How do you get a small protein to grip a surface made largely of loops, where hydrophobic side chains sit among backbone groups that need hydrogen-bond partners? That was the problem posed by this site on an Actinomycetota nucleotidyl transferase of the AbiEii/AbiGii toxin family.

The target sequence was: MSDPDGPPHDLGRPIEVLDHHGLEYLMVGGVAAIGYGAERPTEDADCVVRRERANLNRLADALQELNARLRVGGMTDAEARLLPVQIDGTTLDMASMSTWMTDAGPFDVLAGLEAPDGRLVPYEELASRAMVLRGDGFVIRAASLEDIIRAKERADRGKDREALVGADNPSDQVTRRAGIRE

The starting design, a 66-residue minibinder, was: MKIYREPVPAYIKNKPINIPVEIPAESDEKARKIMLALLRFVLKKYKEGKDVTAEDLEKVIEEALQ

All structures, and all verdicts on whether a mutation helped, hurt or made no difference, were computed rather than measured. Each round was built on the best design so far, which I call the baseline. The binder faced the site with two strands and a helix, and in what follows, every residue numbered 70 or higher belongs to the target.

Round 1 tried R5K/L39A. Arg5, on the binder's first strand, hydrogen-bonded through its backbone to target Ser96, while Leu39 on the helix nestled among Leu70, Val72, Met75 and Leu83. The pair was predicted to be a large loss for binding. In the shifted pose, Lys5 only grazed the Ser96 loop, and Ala39 reached just Val72 and Met75. Shortening a leucine in a hydrophobic cluster probably left it underfilled, although the two mutations were not tested separately.

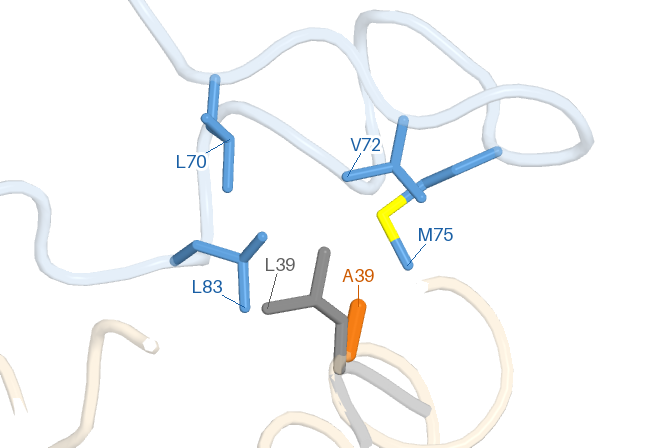
L39A is shown beside target Leu70, Val72, Met75 and Leu83, with the old side chain in gray, the new one in orange and the target's residues in blue. In every panel, a dashed line is a polar contact in that particular model; only those that persist from model to model count as bonds in the text.

Round 2 made E6Q/Y11M/N18S. Glu6 had lain against target Ser96 and Met97 and bonded to the Met97 backbone, Tyr11 had touched Pro84, and Asn18 on the second strand had hydrogen-bonded to Thr91. The variant was expected to bind less avidly than the baseline. Met11 kept the Pro84 contact, and Ser18 kept the Thr91 bond while also reaching Met94. Gln6 hardly engaged the target, however, and neighboring Arg5 lost its bonds to Ser96. The cost may have come from a shift of the first strand, which could not be pinned on any one mutation.

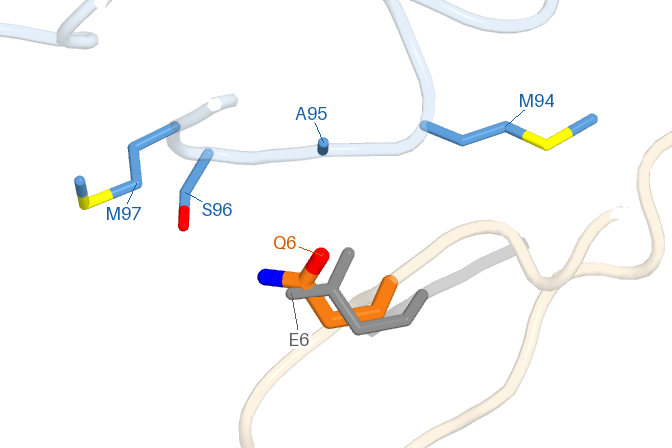
E6Q is shown with target Met94, Ala95, Ser96 and Met97.

Round 3 combined N18S/L39A, changing the partner of target Thr91 and the leucine in the Leu70, Val72, Met75 and Leu83 cluster. Modelled binding was diminished. Ser18 again held Thr91, but Ala39 fell short of Leu70 and Leu83, and Arg5 let go of Ser96 as the binder moved. Fresh contacts from Val42 and Tyr46 to target Pro84 apparently did not compensate. Both Ala39 variants had now fared poorly, which suggested that the cluster needed a larger side chain.

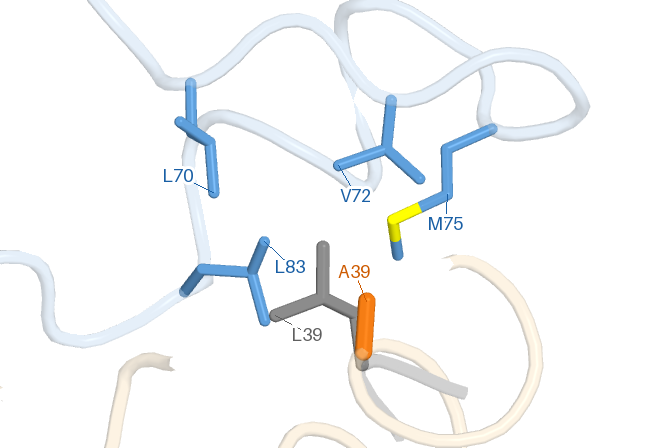
L39A is shown among target Leu70, Val72, Met75 and Leu83.

Round 4 introduced P7V/P9L/A31T. Pro7 had rested on target Thr91, Met94 and Ala95, Pro9 had rested on Leu70, Pro84 and Val85, and Ala31 had only brushed Met97. This variant was computed to be a much weaker binder. It could not be placed reliably on the target, so there were no new contacts to interpret. Proline restricts the backbone, and replacing two at once might have altered the strand's shape, but that was only a guess.

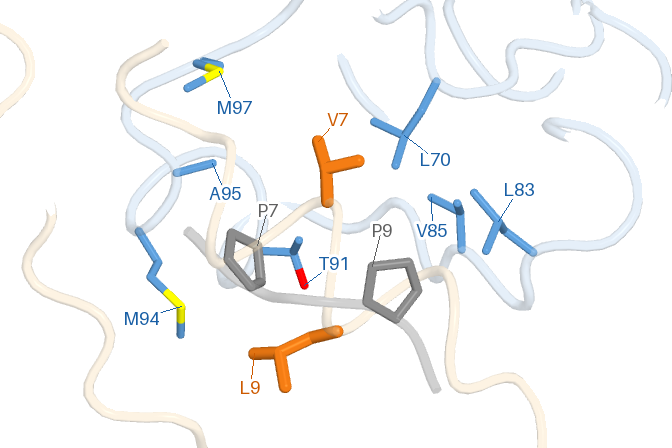
P7V and P9L are shown with the variant laid onto the earlier design's pose, near target Leu70, Val85, Thr91 and Met94.

Round 5 turned to Y4K/E6F. Tyr4 had leaned on target Ser96, and Glu6 had contacted Ser96 and Met97, including its bond to the Met97 backbone. The prediction was a loss for binding. Lys4 scarcely reached Ser96, and Phe6 lay against Met97 without the hydrogen bond. The pose also moved enough to part Pro9 from Leu70 and Leu39 from Met75, so poorer packing elsewhere may have contributed.

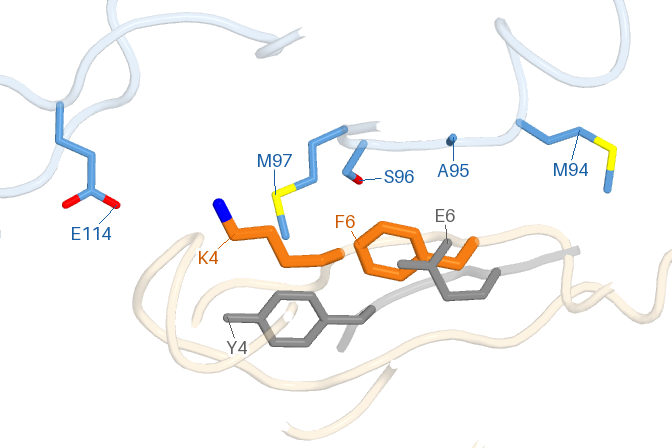
E6F and Y4K are shown with target Met94, Ala95, Ser96, Met97 and Glu114.

Round 6 tested E6Y/P7F/N18L. In the baseline, Glu6 bonded to target Met97, Pro7 sat against Thr91, Met94 and Ala95, and Asn18 bonded to Thr91. The variant was predicted to bind far less avidly. The binder adopted a different pose, with Tyr6 over at Ala163 and both Phe7 and Leu18 on Met94. A leucine side chain cannot hydrogen-bond to threonine, and the two aromatic rings may have been too bulky for the original arrangement.

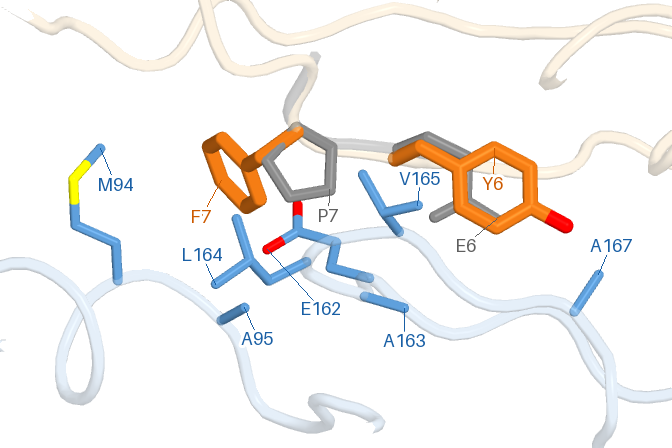
E6Y and P7F are shown with the old binder laid onto the new pose, near target Met94, Ala95, Glu162 and Ala163.

Round 7 examined E6S/P9D/R32E. Glu6 and the helix residue Arg32 had both touched target Met97, while Pro9 had met Leu70, Pro84 and Val85. Computed binding was sharply diminished. No trustworthy pose emerged, so contacts could not explain the result. Putting a carboxylate against a nonpolar patch is usually costly, and both variants lacking Pro9 had now failed to settle, though each carried other mutations too.

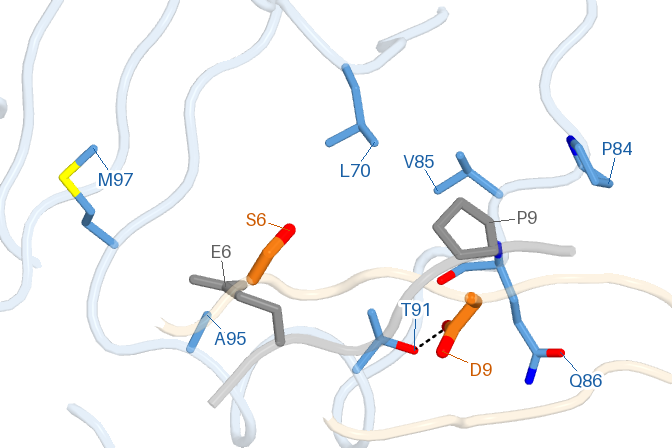
P9D and E6S are shown with target residues including Leu70, Pro84, Val85 and Met97.

Round 8 tried P7A/Y11M/Y46V. Pro7 had contacted target Thr91, Met94 and Ala95, Tyr11 had contacted Pro84, and Tyr46 on the helix had no consistent partner. The variant was predicted to be a stronger binder and became the baseline, with all three mutations carried forward. Met11 and Val46 both lay against Pro84, while Ala7 only skimmed Thr91 and Ala95. In the adjusted pose Glu6 gained a bond to the Ser96 backbone, although Tyr4, Arg32 and Leu43 each gave up some packing. Flanking Pro84 with nonpolar groups from both strand and helix was a plausible benefit, but no single mutation could be credited.

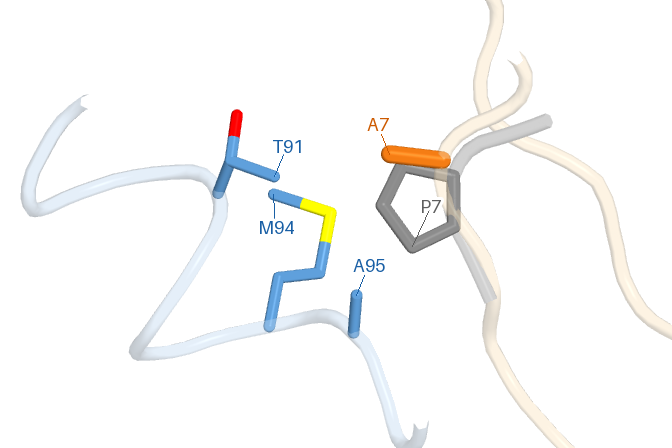
P7A is shown with target Thr91, Met94 and Ala95.

Round 9 made Y4S/R5S/I17Q. Tyr4 and Ile17 had only glancing contacts, with target Ser96 and Gln86 respectively, whereas Arg5 lay along Met94 and bonded through its backbone to Ser96. The set was modelled as a large loss for binding. Ser4 and Gln17 found no lasting partners, Ser5 just brushed Ala95, and Glu6 lost its bonds to Ser96 and Met97. Serine has the same backbone groups as arginine, so the longer side chain may have helped hold the strand in position.

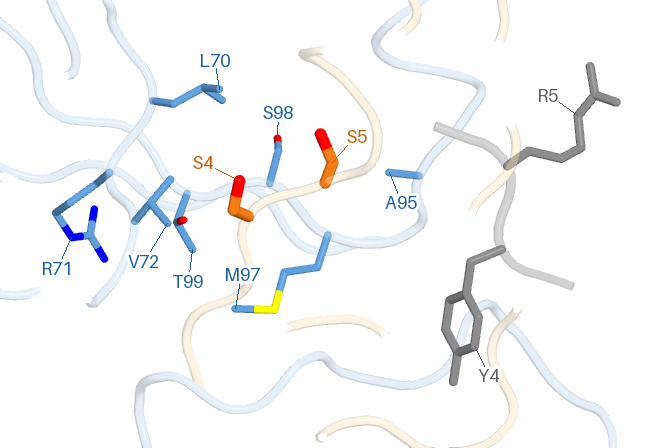
R5S and Y4S are shown with the old binder laid onto the new pose, near target Arg71, Ala95, Met97 and Ser98.

Round 10 introduced M11R/L36F/L43R. Met11 had touched target Pro84, Leu36 had covered Val72, Gly74 and Met75, and Leu43 had met Glu79 and Leu82. The variant was expected to bind much less avidly than the baseline. Arg11 stayed on Pro84, Phe36 moved to Val72 and Gly73, and Arg43 traded Leu82 for Met75. Binder Lys2 gained a salt bridge to Glu114, but Glu6 lost its bonds to the target backbone. Placing two charges where nonpolar side chains had packed was a likely liability, and the rigid ring may have added to the displacement.

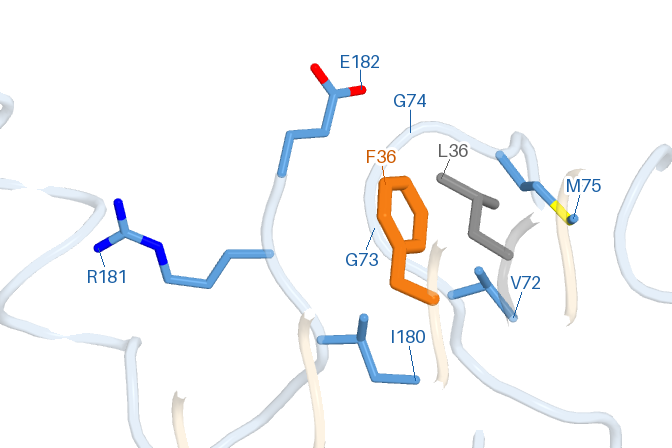
L36F is shown with target residues including Val72, Gly73, Gly74 and Met75.

Round 11 examined R5Y/D28N. Arg5 had its contacts with target Met94 and Ser96, and Asp28 on the helix came only marginally near Asp172 and Gln173. Predicted binding was greatly diminished. Neither new residue kept a steady hold on the target, and Glu6 again lost its bonds, even as Ala7 and Asn18 picked up packing on Met94. Together with round 9, this hinted that neither a short polar group nor an aromatic ring suited position 5.

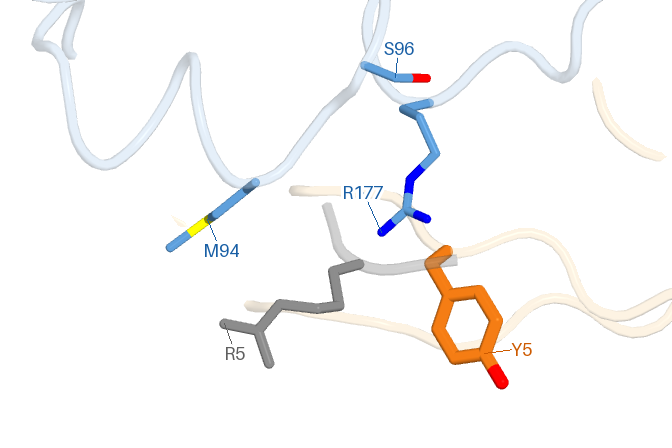
R5Y is shown with target Met94, Ser96 and Arg177.

Round 12 tested E6N/L36N/R40Y. Glu6 had bonded to the backbone of target Ser96 and Met97, Leu36 had covered Val72, Gly74 and Met75, and Arg40 had bonded to the Gly74 backbone. The variant was computed to be about as effective a binder as the baseline, which stayed in place. Asn6 retained the Met97 bond, Asn36 touched only Val72, and Tyr40 lay on Val72 and Met75 while bonding to the backbone from Gly73 through Met75. Glycine leaves a loop's backbone accessible, and the tyrosine's contacts there may have offset the lost leucine packing.

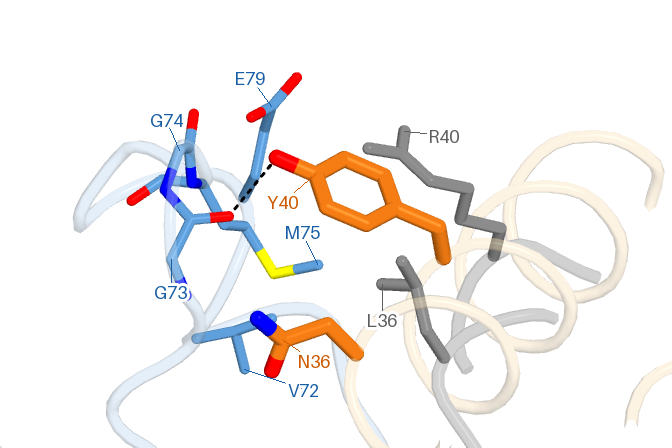
R40Y and L36N are shown with target Val72, Gly73, Gly74, Met75 and Glu79.

Round 13 paired N18S/V52T. Asn18 had hydrogen-bonded to target Thr91 and the Gln86 backbone, while Val52 sat in a binder loop without a regular target contact. The pair was a predicted gain for binding, and both mutations entered the baseline. Ser18 kept the Thr91 bond and fitted against Thr91 and Met94, whereas Thr52 still had no partner. Ala7 now reached Met94 and Val42 reached Pro84, although Arg5 and Glu6 gave up some contact with Ser96. The smaller serine perhaps allowed closer seating. Since N18S had also appeared in two variants predicted to be weaker, any benefit seemed to depend on its companions, and an indirect effect of Thr52 remained possible.

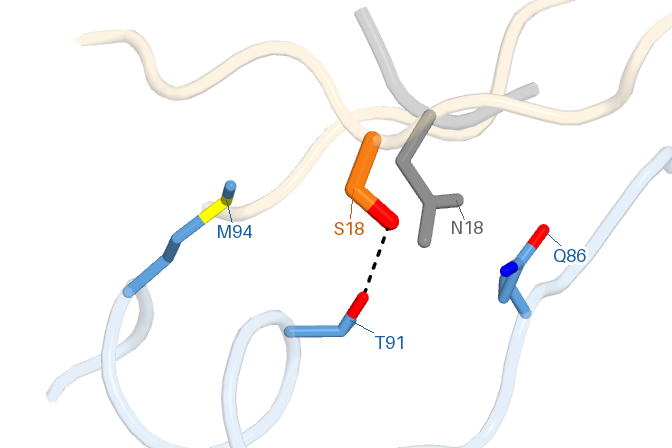
N18S is shown with target Gln86, Thr91 and Met94.

Round 14 made L36Y/L43V/V46D along the helix, where Leu36 had touched target Gly74, Leu43 had touched Leu82 and Val46 had touched Pro84. The variant was predicted to bind far less avidly than the baseline. Tyr36 contacted Gly74 and Met75 and bonded to the Gly74 backbone, but Arg40 lost its own bond there. Val43 met Leu83 instead of Leu82, and Asp46 made only faint contact with Leu82 and Pro84. A charge beside those nonpolar residues was a reasonable suspect, as was the shorter reach at position 43.

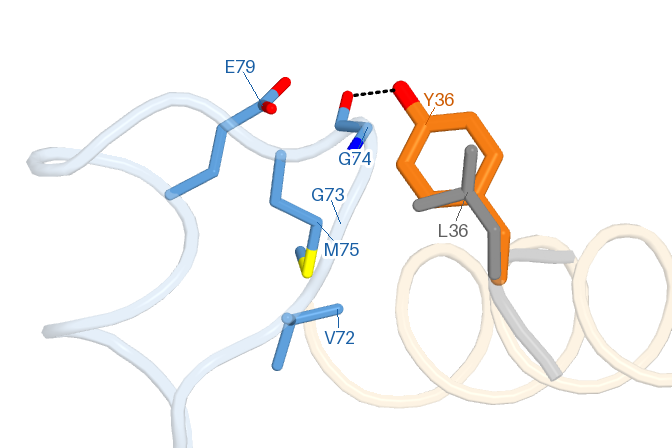
L36Y is shown with target Val72, Gly73, Gly74, Met75 and Glu79.

Round 15 tried R5K/E6Q. Arg5 still shared a backbone-to-backbone bond with target Ser96, but Glu6 by now only grazed Ala95. Modelled binding was essentially unaffected, and the mutations were not kept. Both new residues lightly touched Met94 and Ala95, with Lys5 also near Ser96 and Gln6 near Met97. The Ser96 bond therefore seemed dispensable in this background, at least with such conservative substitutions.

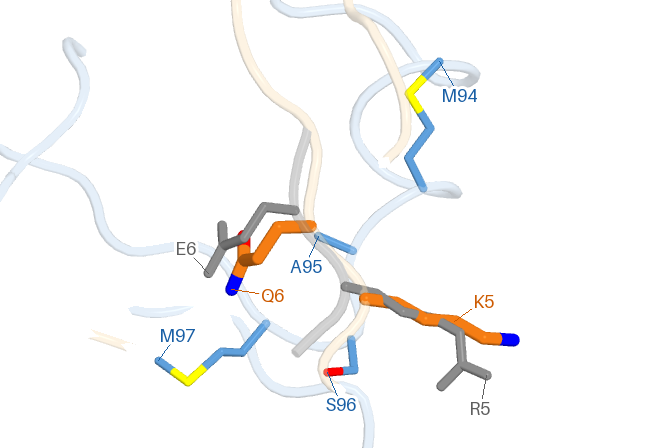
R5K and E6Q are shown with target Met94, Ala95, Ser96 and Met97.

The best design overall was the one from round 13, carrying P7A/Y11M/N18S/Y46V/V52T. It was predicted to bind better than the start, with a confidently modelled interface.

Its sequence was: MKIYREAVPAMIKNKPISIPVEIPAESDEKARKIMLALLRFVLKKVKEGKDTTAEDLEKVIEEALQ

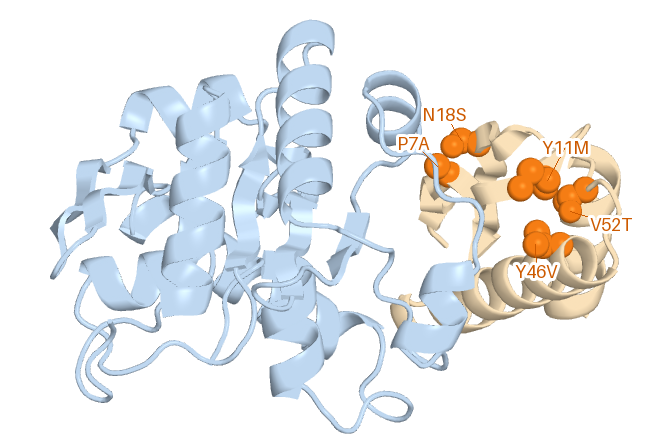
The whole final complex is shown with the target in pale blue, the binder in pale orange and the side chains that differ from the start as orange spheres.

Overall, the predictions favored nonpolar cover for the target's Leu82 to Val85 stretch. Binder Pro9, Met11, Pro16, Val42 and Val46 gathered around Pro84, Leu43 met Leu82, and Leu39 spanned Val72 and Leu83. Near target Thr91 and Met94 they favored small side chains, with alanine at position 7 and a hydrogen-bonding serine at 18, supported by Pro20. At the edges, they were consistent with a long, basic residue at position 5 and a side chain at 40 able to bond to the Gly74 backbone, such as arginine or tyrosine. Because mutations always came in groups, the warnings were inferences too, but the predictions argued against replacing Pro9, shrinking Leu39, putting valine or phenylalanine at 7, using serine or tyrosine at 5, and bringing charge into the nonpolar contacts at 9, 11, 43 and 46.